Student: How does a nanobody grip a mostly helical surface where tyrosine rings and greasy side chains sit among charged and polar groups? The target is an HTH luxR-type domain-containing protein from Pantoea.

Target sequence: MELKNRHGQKVSLTTDEISLTWFFMTGMEMNKIADWMALPVHAAYYIKQRLMKKLGVKNNSEFIIWFINYRETSENEKAAQSIPERRVGIIK

Starting nanobody: QVQLQESGGGLVQAGGSLRLSCAASGNINEDIPVGWYRQAPGKEREFVAGIRDDDPLYADSVKGRFTISRDNAKNTVYLQMNSLKPEDTAVYYCAAVDESTSKSYWGQGTQVTVSS

Folding the sequences together gives this model.
Amino acid sequence: MELKNRHGQKVSLTTDEISLTWFFMTGMEMNKIADWMALPVHAAYYIKQRLMKKLGVKNNSEFIIWFINYRETSENEKAAQSIPERRVGIIK
Amino acid sequence: QVQLQESGGGLVQAGGSLRLSCAASGNINEDIPVGWYRQAPGKEREFVAGIRDDDPLYADSVKGRFTISRDNAKNTVYLQMNSLKPEDTAVYYCAAVDESTSKSYWGQGTQVTVSS
């Protein structure tokens, strides 16, 4: 899956990296994330480390902020595809 | 097909040191993450330390006391355990994961007993 990292660069996430992102953002602890992914926990930590490097984030807080911005951008792009021109410009 | 064999466990007094080895038979390269786990009687298995390439990872409970390393020529991962405490008493397991297949490989375990 292609998306934009913190620096606006296009990066490609694997299925495991995507799954880990969504589990992490629900507040799930890494040992439980690993259980859901059927992996030993050290493997989940290394997947997260590689993922965070791709995203250009250094810690959990930056990872969470990136995710919030990613969700907003994705939602705005879907809304822009669906919303008539007058609705976006006039109502606000 | 990877087989892992732990060795180096035993009985040691508190404050002592042990070095565990995880020898792999088969194709383990430095890109394959290897981890050490431990399980005390009546407790869940817990993560201790991991290594991928030369990038180690430690559980908070062992930071500064345990050191993980690898010797690629011997296809072996080591866990140097210093300043051992009675709460470090457990069966220690190593595990490897082939990320291309998502298959996990576990050793049989080695007993570490730390007496007070």

Tutor: It has to cover the nonpolar parts while leaving buried polar groups with partners. The structures and outcomes here are a structural model's predictions, plausible but never measured. Numbering runs sequentially along each chain, without an antibody scheme. Each step mutates the nanobody and is compared with the reference, the best design so far.

Student: In CDR2, Arg52 lies against target Tyr46, hydrogen-bonds to it through the backbone, and sits near target Arg50. Briefly, what does Arg52→Phe do to binding?

Tutor: It improves predicted binding greatly and becomes the reference. The nanobody repositions, and Phe52 meets target Val41, His42 and Tyr45. A neutral ring probably suits this patch while removing repulsion from Arg50.

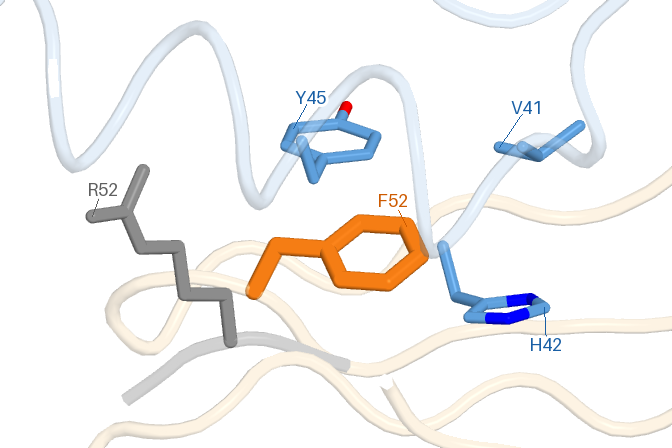
Arg52→Phe beside target Val41, His42 and Tyr45, with the old side chain gray, the new one orange and target residues blue. Dashes in these pictures mark polar contacts in a single prediction; some don't hold up in repeat predictions, and the text doesn't count them.

Student: Pro33 in CDR1 rests on target His42, Tyr45, Tyr46 and Gln49. Asp53 hydrogen-bonds to target Gln49, and Ser104 in CDR3 to target His42. How does Pro33→Ala with Asp53→Ile and Ser104→Ala fare?

Tutor: Far worse, with no reliable predicted placement. Losing a ring and two polar side chains may matter, but their effects cannot be separated.

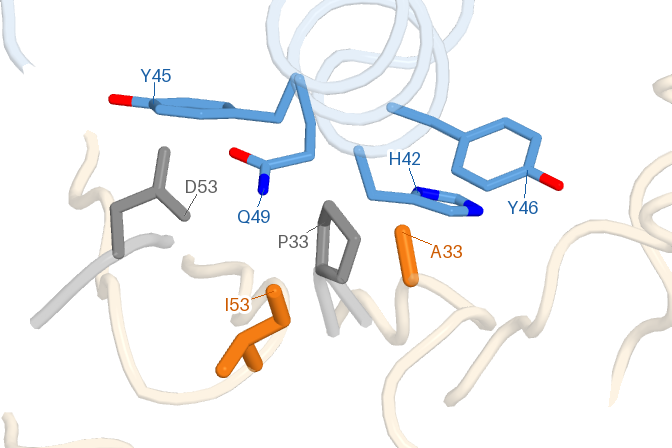
Pro33→Ala and Asp53→Ile with target His42, Tyr45, Tyr46 and Gln49.

Student: True or false: Asp53→Glu, lengthening that partner of target Gln49, strengthens binding.

Tutor: False; predicted binding is essentially unchanged, and the reference stays. Glu53 only grazes Gln49, suggesting that the hydrogen bond contributes little.

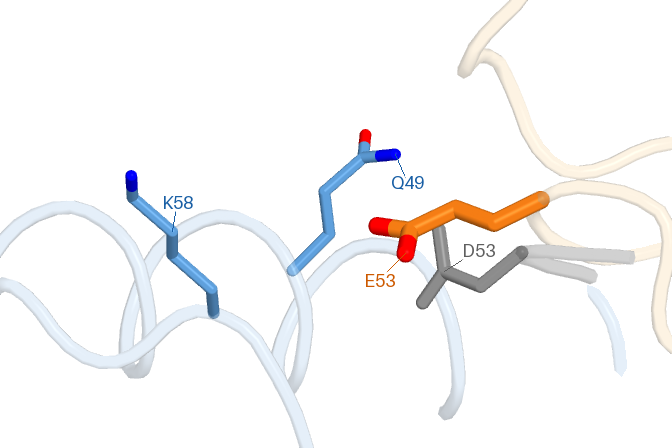
Asp53→Glu with target Gln49 and Lys58.

Student: Asp55 has no steady contact, Leu57 rests on target Tyr45, and Val97 in CDR3 touches target Ala43 and Tyr46. What do Asp55→Asn, Leu57→Pro and Val97→Tyr do?

Tutor: They improve predicted binding, and all three carry forward. In a shifted pose, Asn55 brushes target Gln49, Pro57 keeps Tyr45, and Tyr97 covers target Leu39, Pro40 and Ala43. Framework residues Tyr37 and Phe47 gain packing on target Val41 and His42 respectively. Broader nonpolar coverage may explain the gain, though no mutation is isolated.

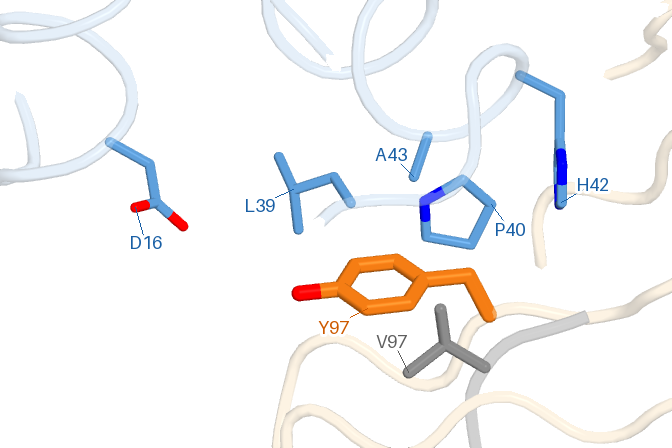
Val97→Tyr with target Asp16, Leu39, Pro40, His42 and Ala43.

Student: Pro57 and Tyr97 hold those contacts, and Ser104 now grazes target Pro40. How does Pro57→Val with Tyr97→Pro and Ser104→Gly compare?

Tutor: It is predicted to fare worse. The nanobody shifts, Val57 scarcely reaches target Tyr45, Pro97 lands on target His42 and Tyr46, and Gly104 has no steady partner. Giving up Tyr97's patch and the recent framework contacts probably costs grip.

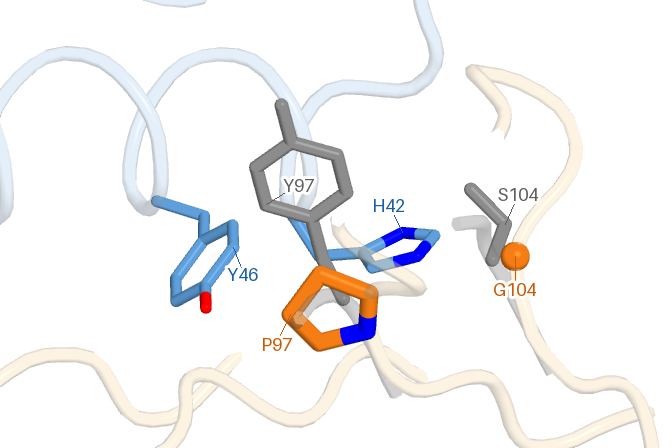
Tyr97→Pro and Ser104→Gly with target His42 and Tyr46.

Student: Pro33 now touches target Tyr46, and its backbone hydrogen-bonds to target His42. Val34 brushes that histidine, and Ser104 brushes target Pro40. True or false: Pro33→Leu, Val34→Gln and Ser104→Tyr strengthen binding.

Tutor: False; predicted binding weakens. Leu33 keeps both contacts and adds target Ala43, Gln34 still skims His42, and Tyr104 settles on Pro40. The contacts do not explain the decline.

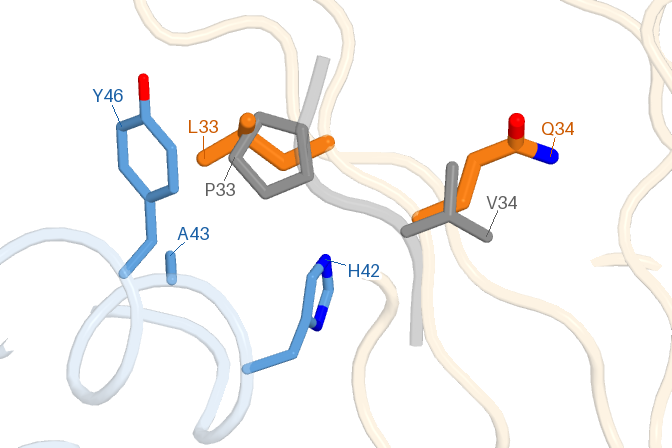
Pro33→Leu and Val34→Gln with target His42, Ala43 and Tyr46.

Student: Phe52 now lies against target Tyr45, Tyr46 and Gln49, while Ala96 grazes target His42 and Pro33 bonds to it. What do Pro33→Phe, Phe52→Ile and Ala96→Gly do?

Tutor: They impair predicted binding severely. The pose changes: Phe33 meets target His42 and both tyrosines, Ile52 keeps only Tyr45, and Gly96 bonds to His42 through its backbone. The nanobody's Asp31 gains salt bridges to target Arg50 and Lys53, which apparently cannot offset lost packing by Tyr37, Phe47 and Tyr97.

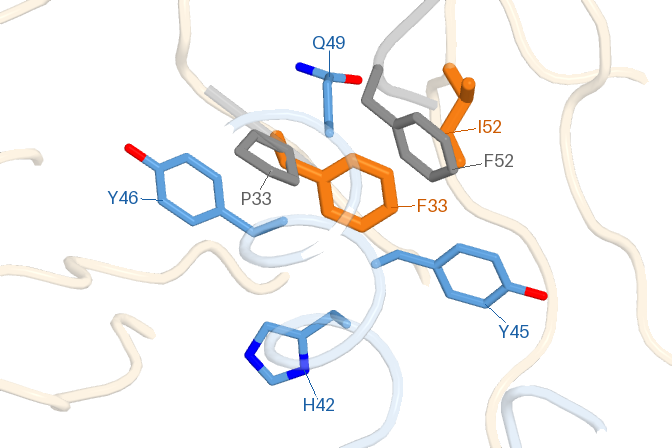
Pro33→Phe and Phe52→Ile with target His42, Tyr45, Tyr46 and Gln49.

Student: In this reference, Asp53 forms a salt bridge with target Lys53. How does Asp53→Asn fare?

Tutor: About equally in the prediction, so Asp53 stays. Asn53 hydrogen-bonds to target Gln49 instead, suggesting that a neutral polar group serves as well as the charge.

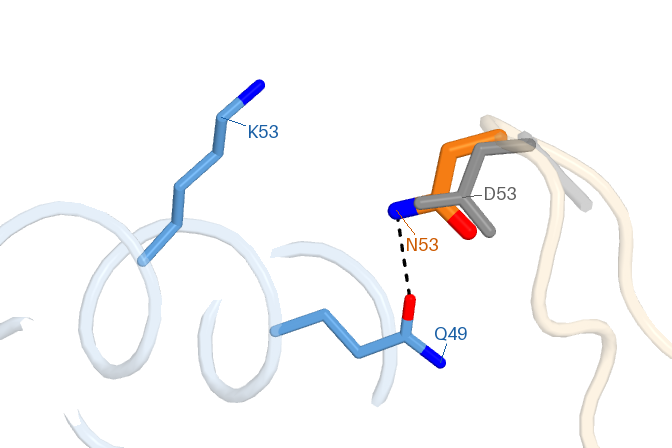
Asp53→Asn with target Gln49 and Lys53.

Student: Gly35 grazes target His42, and Ser104 target Pro40. Glu99 pairs with target Arg50 but lies near the similarly charged target Asp16. True or false: Gly35→Lys, Glu99→Leu and Ser104→Leu strengthen binding.

Tutor: False; predicted binding is much weaker, with no dependable pose. Lysine may not fit where glycine sat, but any of the three could be responsible.

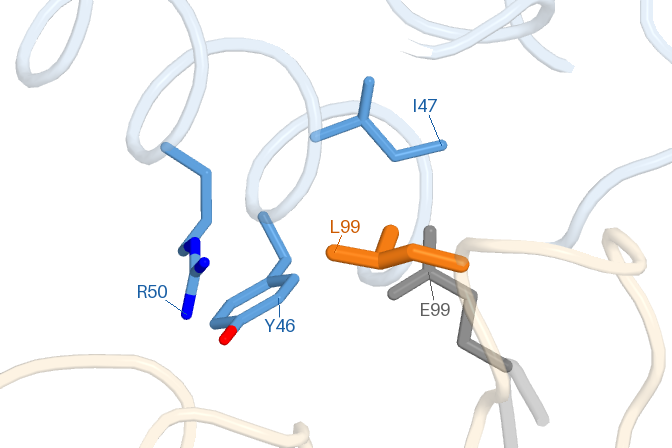
Glu99→Leu with target Tyr46, Ile47 and Arg50.

Student: Val34 skims target His42, and Phe52 covers target Tyr45, Tyr46 and Gln49. What do Val34→Ser and Phe52→Gln do?

Tutor: They impair predicted binding greatly. The nanobody moves, with Ser34 on target Tyr46 and Gln52 touching Tyr45 and hydrogen-bonding to target Lys48. Pro33 loses its bond to His42, and framework packing thins. An amide probably replaces the ring poorly, though Ser34 may contribute.

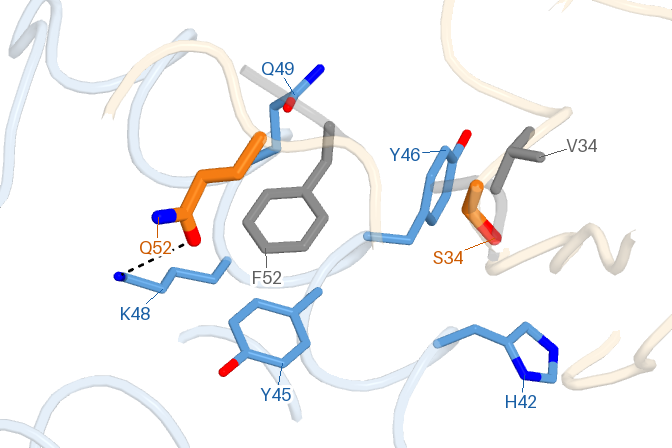
Phe52→Gln and Val34→Ser with target His42, Tyr45, Tyr46, Lys48 and Gln49.

Student: Pro33 has its backbone bond to target His42 and its ring on target Tyr46. How does Pro33→Asn alone fare?

Tutor: The model expects it to fare worse. Asn33 keeps both contacts and adds packing and another hydrogen bond to His42, but the nanobody's Tyr37 loses its packing on target Val41. Proline's rigidity may hold CDR1 in a useful shape.

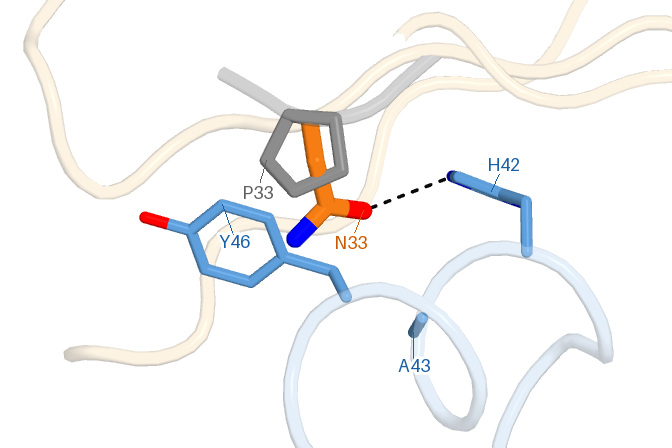
Pro33→Asn with target His42, Ala43 and Tyr46.

Student: Asp53 pairs with target Lys53, Pro57 touches target Tyr45, and Ser100 has no steady partner. True or false: Asp53→Val, Pro57→Leu and Ser100→Arg strengthen binding.

Tutor: False; predicted binding falls sharply. Val53 and Arg100 find no lasting contact. Leu57 still touches Tyr45, but the nanobody's Phe47 loses it. Poorer packing there, or losing polarity at 53, might contribute.

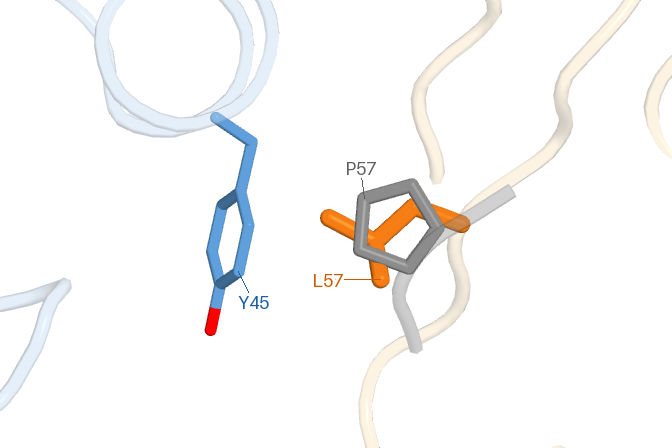
Pro57→Leu with target Tyr45.

Student: Phe52 covers target Tyr45, Tyr46 and Gln49, and Tyr97 covers target Leu39, Pro40 and Ala43. What do Phe52→Trp and Tyr97→Ile do?

Tutor: They impair predicted binding. In a shifted pose, Trp52 keeps only Tyr45, while Ile97 meets target His42, Ala43 and Tyr46. Both remain hydrophobic, so shape probably matters as well as greasiness.

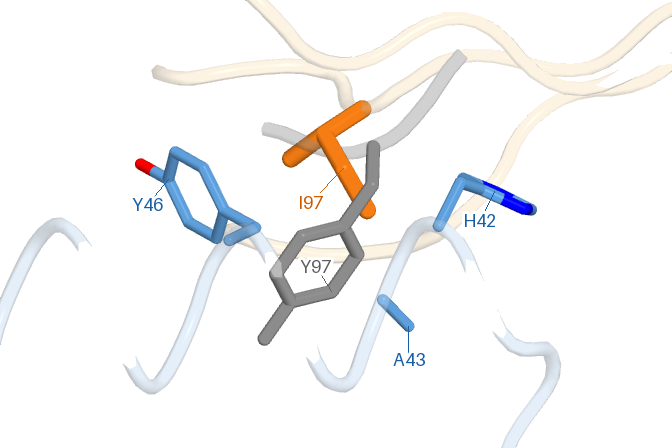
Tyr97→Ile with target His42, Ala43 and Tyr46.

Student: Gly35 brushes target His42, Asn55 brushes target Gln49, and Glu99 pairs with target Arg50. How does Gly35→Phe with Asn55→Asp and Glu99→Asp fare?

Tutor: Far worse, by prediction. Phe35 presses on target His42 and Tyr45, Asp55 has no steady contact, and Asp99 keeps the salt bridge while touching target Tyr46. Pro33, Tyr37 and Phe47 all lose contacts, perhaps because the added ring crowds them.

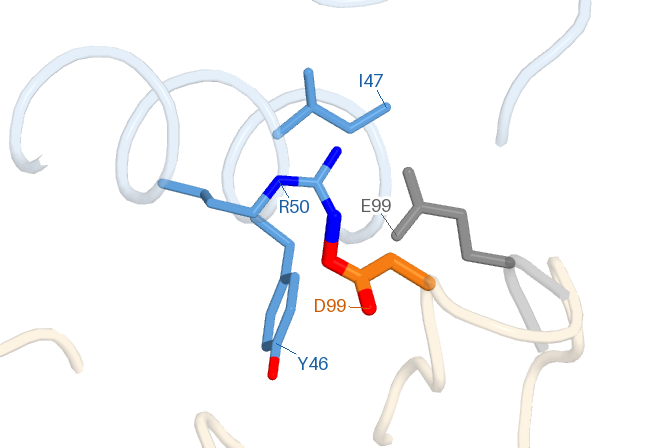
Glu99→Asp with target Tyr46, Ile47 and Arg50.

Student: Neither Ile32 in CDR1 nor Ser102 in CDR3 touches the target steadily. True or false: Ile32→Thr and Ser102→Arg strengthen binding.

Tutor: True; predicted binding improves, and both enter the reference. Arg102 forms a salt bridge with target Asp16, hydrogen-bonds to the backbone of target Met37 and lies against target Leu39. Glu99 gains a hydrogen bond to target Tyr46, while Thr32 remains without a partner. Arginine's reach and charge plausibly help, though the pair is not separated.

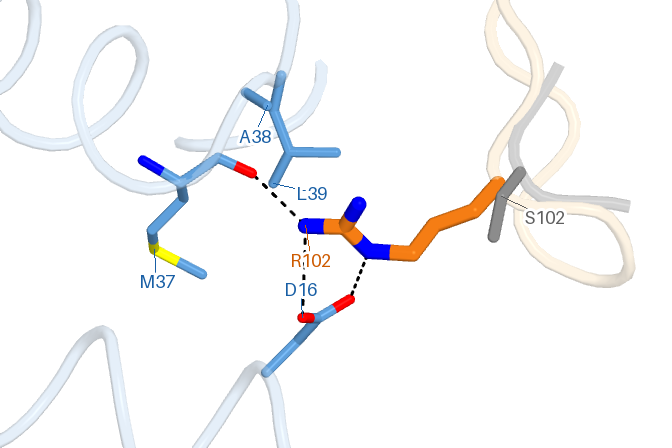
Ser102→Arg with target Asp16, Met37, Ala38 and Leu39.

Student: Glu99 now engages both target Tyr46 and Arg50. What does Glu99→Ser do?

Tutor: It has essentially no predicted effect, so Glu99 stays. Ser99 merely skims Tyr46, and Tyr97 trades target Pro40 for Tyr46. The salt bridge seems dispensable, perhaps because water solvates those charges equally well.

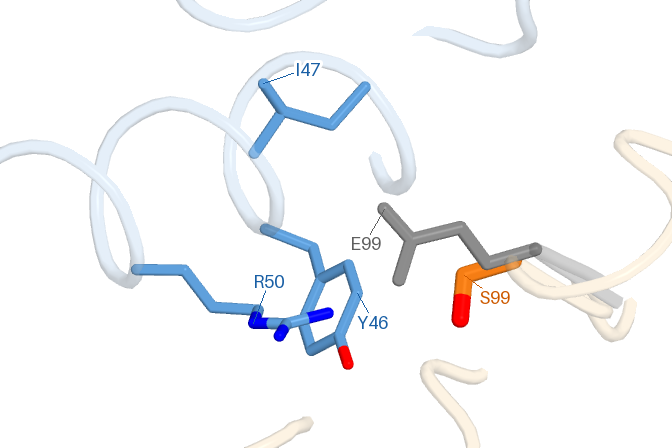
Glu99→Ser with target Tyr46, Ile47 and Arg50.

Student: Asp53 now bonds to and rests on target Gln49, Pro57 touches target Tyr45, and Glu99 retains both partners. How does Asp53→Thr with Pro57→Arg and Glu99→Trp fare?

Tutor: Far worse, without a trustworthy predicted pose. Added bulk at 57 or 99 may obstruct the fit, but no contacts are available to confirm that.

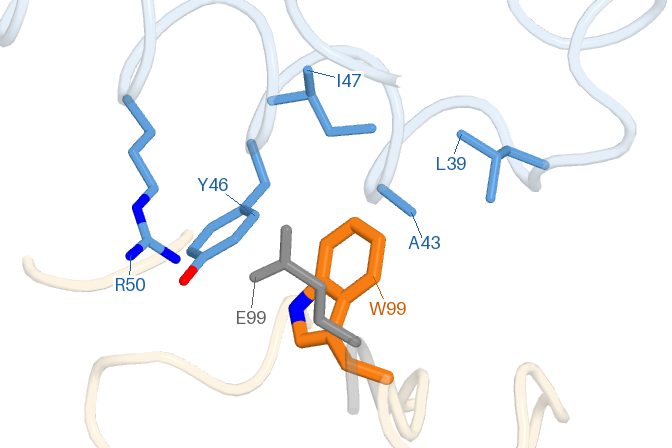
Glu99→Trp with target Leu39, Ala43, Tyr46, Ile47 and Arg50.

Student: Gly35 still grazes target His42, and Pro57 rests on target Tyr45. True or false: Gly35→Asn and Pro57→Met strengthen binding.

Tutor: False; predicted binding is much weaker. The nanobody repositions, with Asn35 hydrogen-bonding to target Tyr46 and Met57 touching target His42 and both tyrosines. The nanobody's Tyr37 loses its packing and backbone bond to target Val41, so the larger side chains may displace an important anchor.

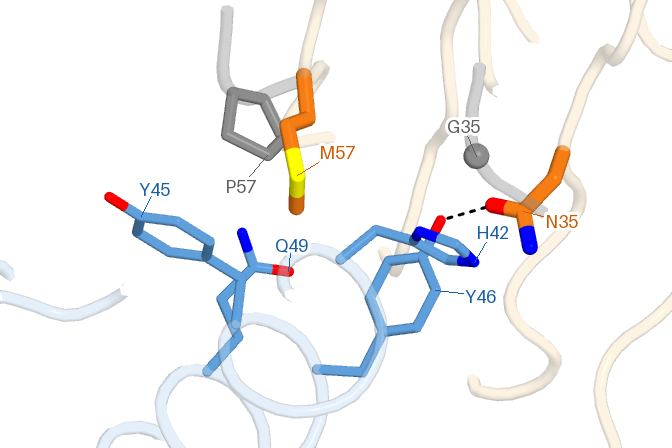
Pro57→Met and Gly35→Asn with target His42, Tyr45, Tyr46 and Gln49.

Student: Which design is best overall?

Tutor: The one carrying Ile32→Thr, Arg52→Phe, Asp55→Asn, Leu57→Pro, Val97→Tyr and Ser102→Arg. It is predicted to bind far better than the start, with moderate confidence in its interface.

Final nanobody: QVQLQESGGGLVQAGGSLRLSCAASGNINEDTPVGWYRQAPGKEREFVAGIFDDNPPYADSVKGRFTISRDNAKNTVYLQMNSLKPEDTAVYYCAAYDESTRKSYWGQGTQVTVSS

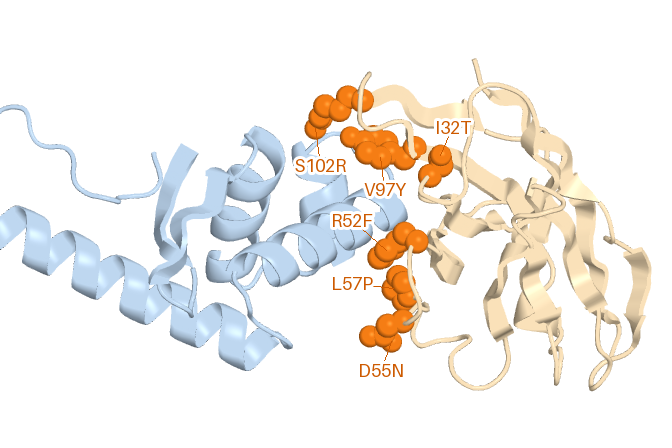
The whole final complex, with the target pale blue, the nanobody pale orange and side chains that differ from the start as orange spheres.

Student: What does this target want from a binder?

Tutor: The predictions favor close packing along the target stretch from Leu39 to Gln49. The nanobody's aromatic Tyr37 and Phe47 cover target Val41 and His42, with Tyr37 hydrogen-bonding to their backbone, while the backbones of Pro33 and Ala95 bond to His42. A phenyl ring at nanobody position 52, the only isolated gain, covers target Tyr45 and Tyr46, with compact Pro57 alongside. Tyr97 covers target Leu39, Pro40 and Ala43, and a long, positive side chain at 102 reaches target Asp16. Nanobody positions 53 and 99 tolerate some polar substitutions and need not be charged.

The predictions disfavor arginine at 52, near target Arg50, and replacing Pro33. Every variant that enlarges Gly35 or replaces Phe52, Pro57 or Tyr97 also fares worse, though always alongside other mutations. Above all, they argue against adding contacts at the expense of the framework's hold on target Val41 and His42.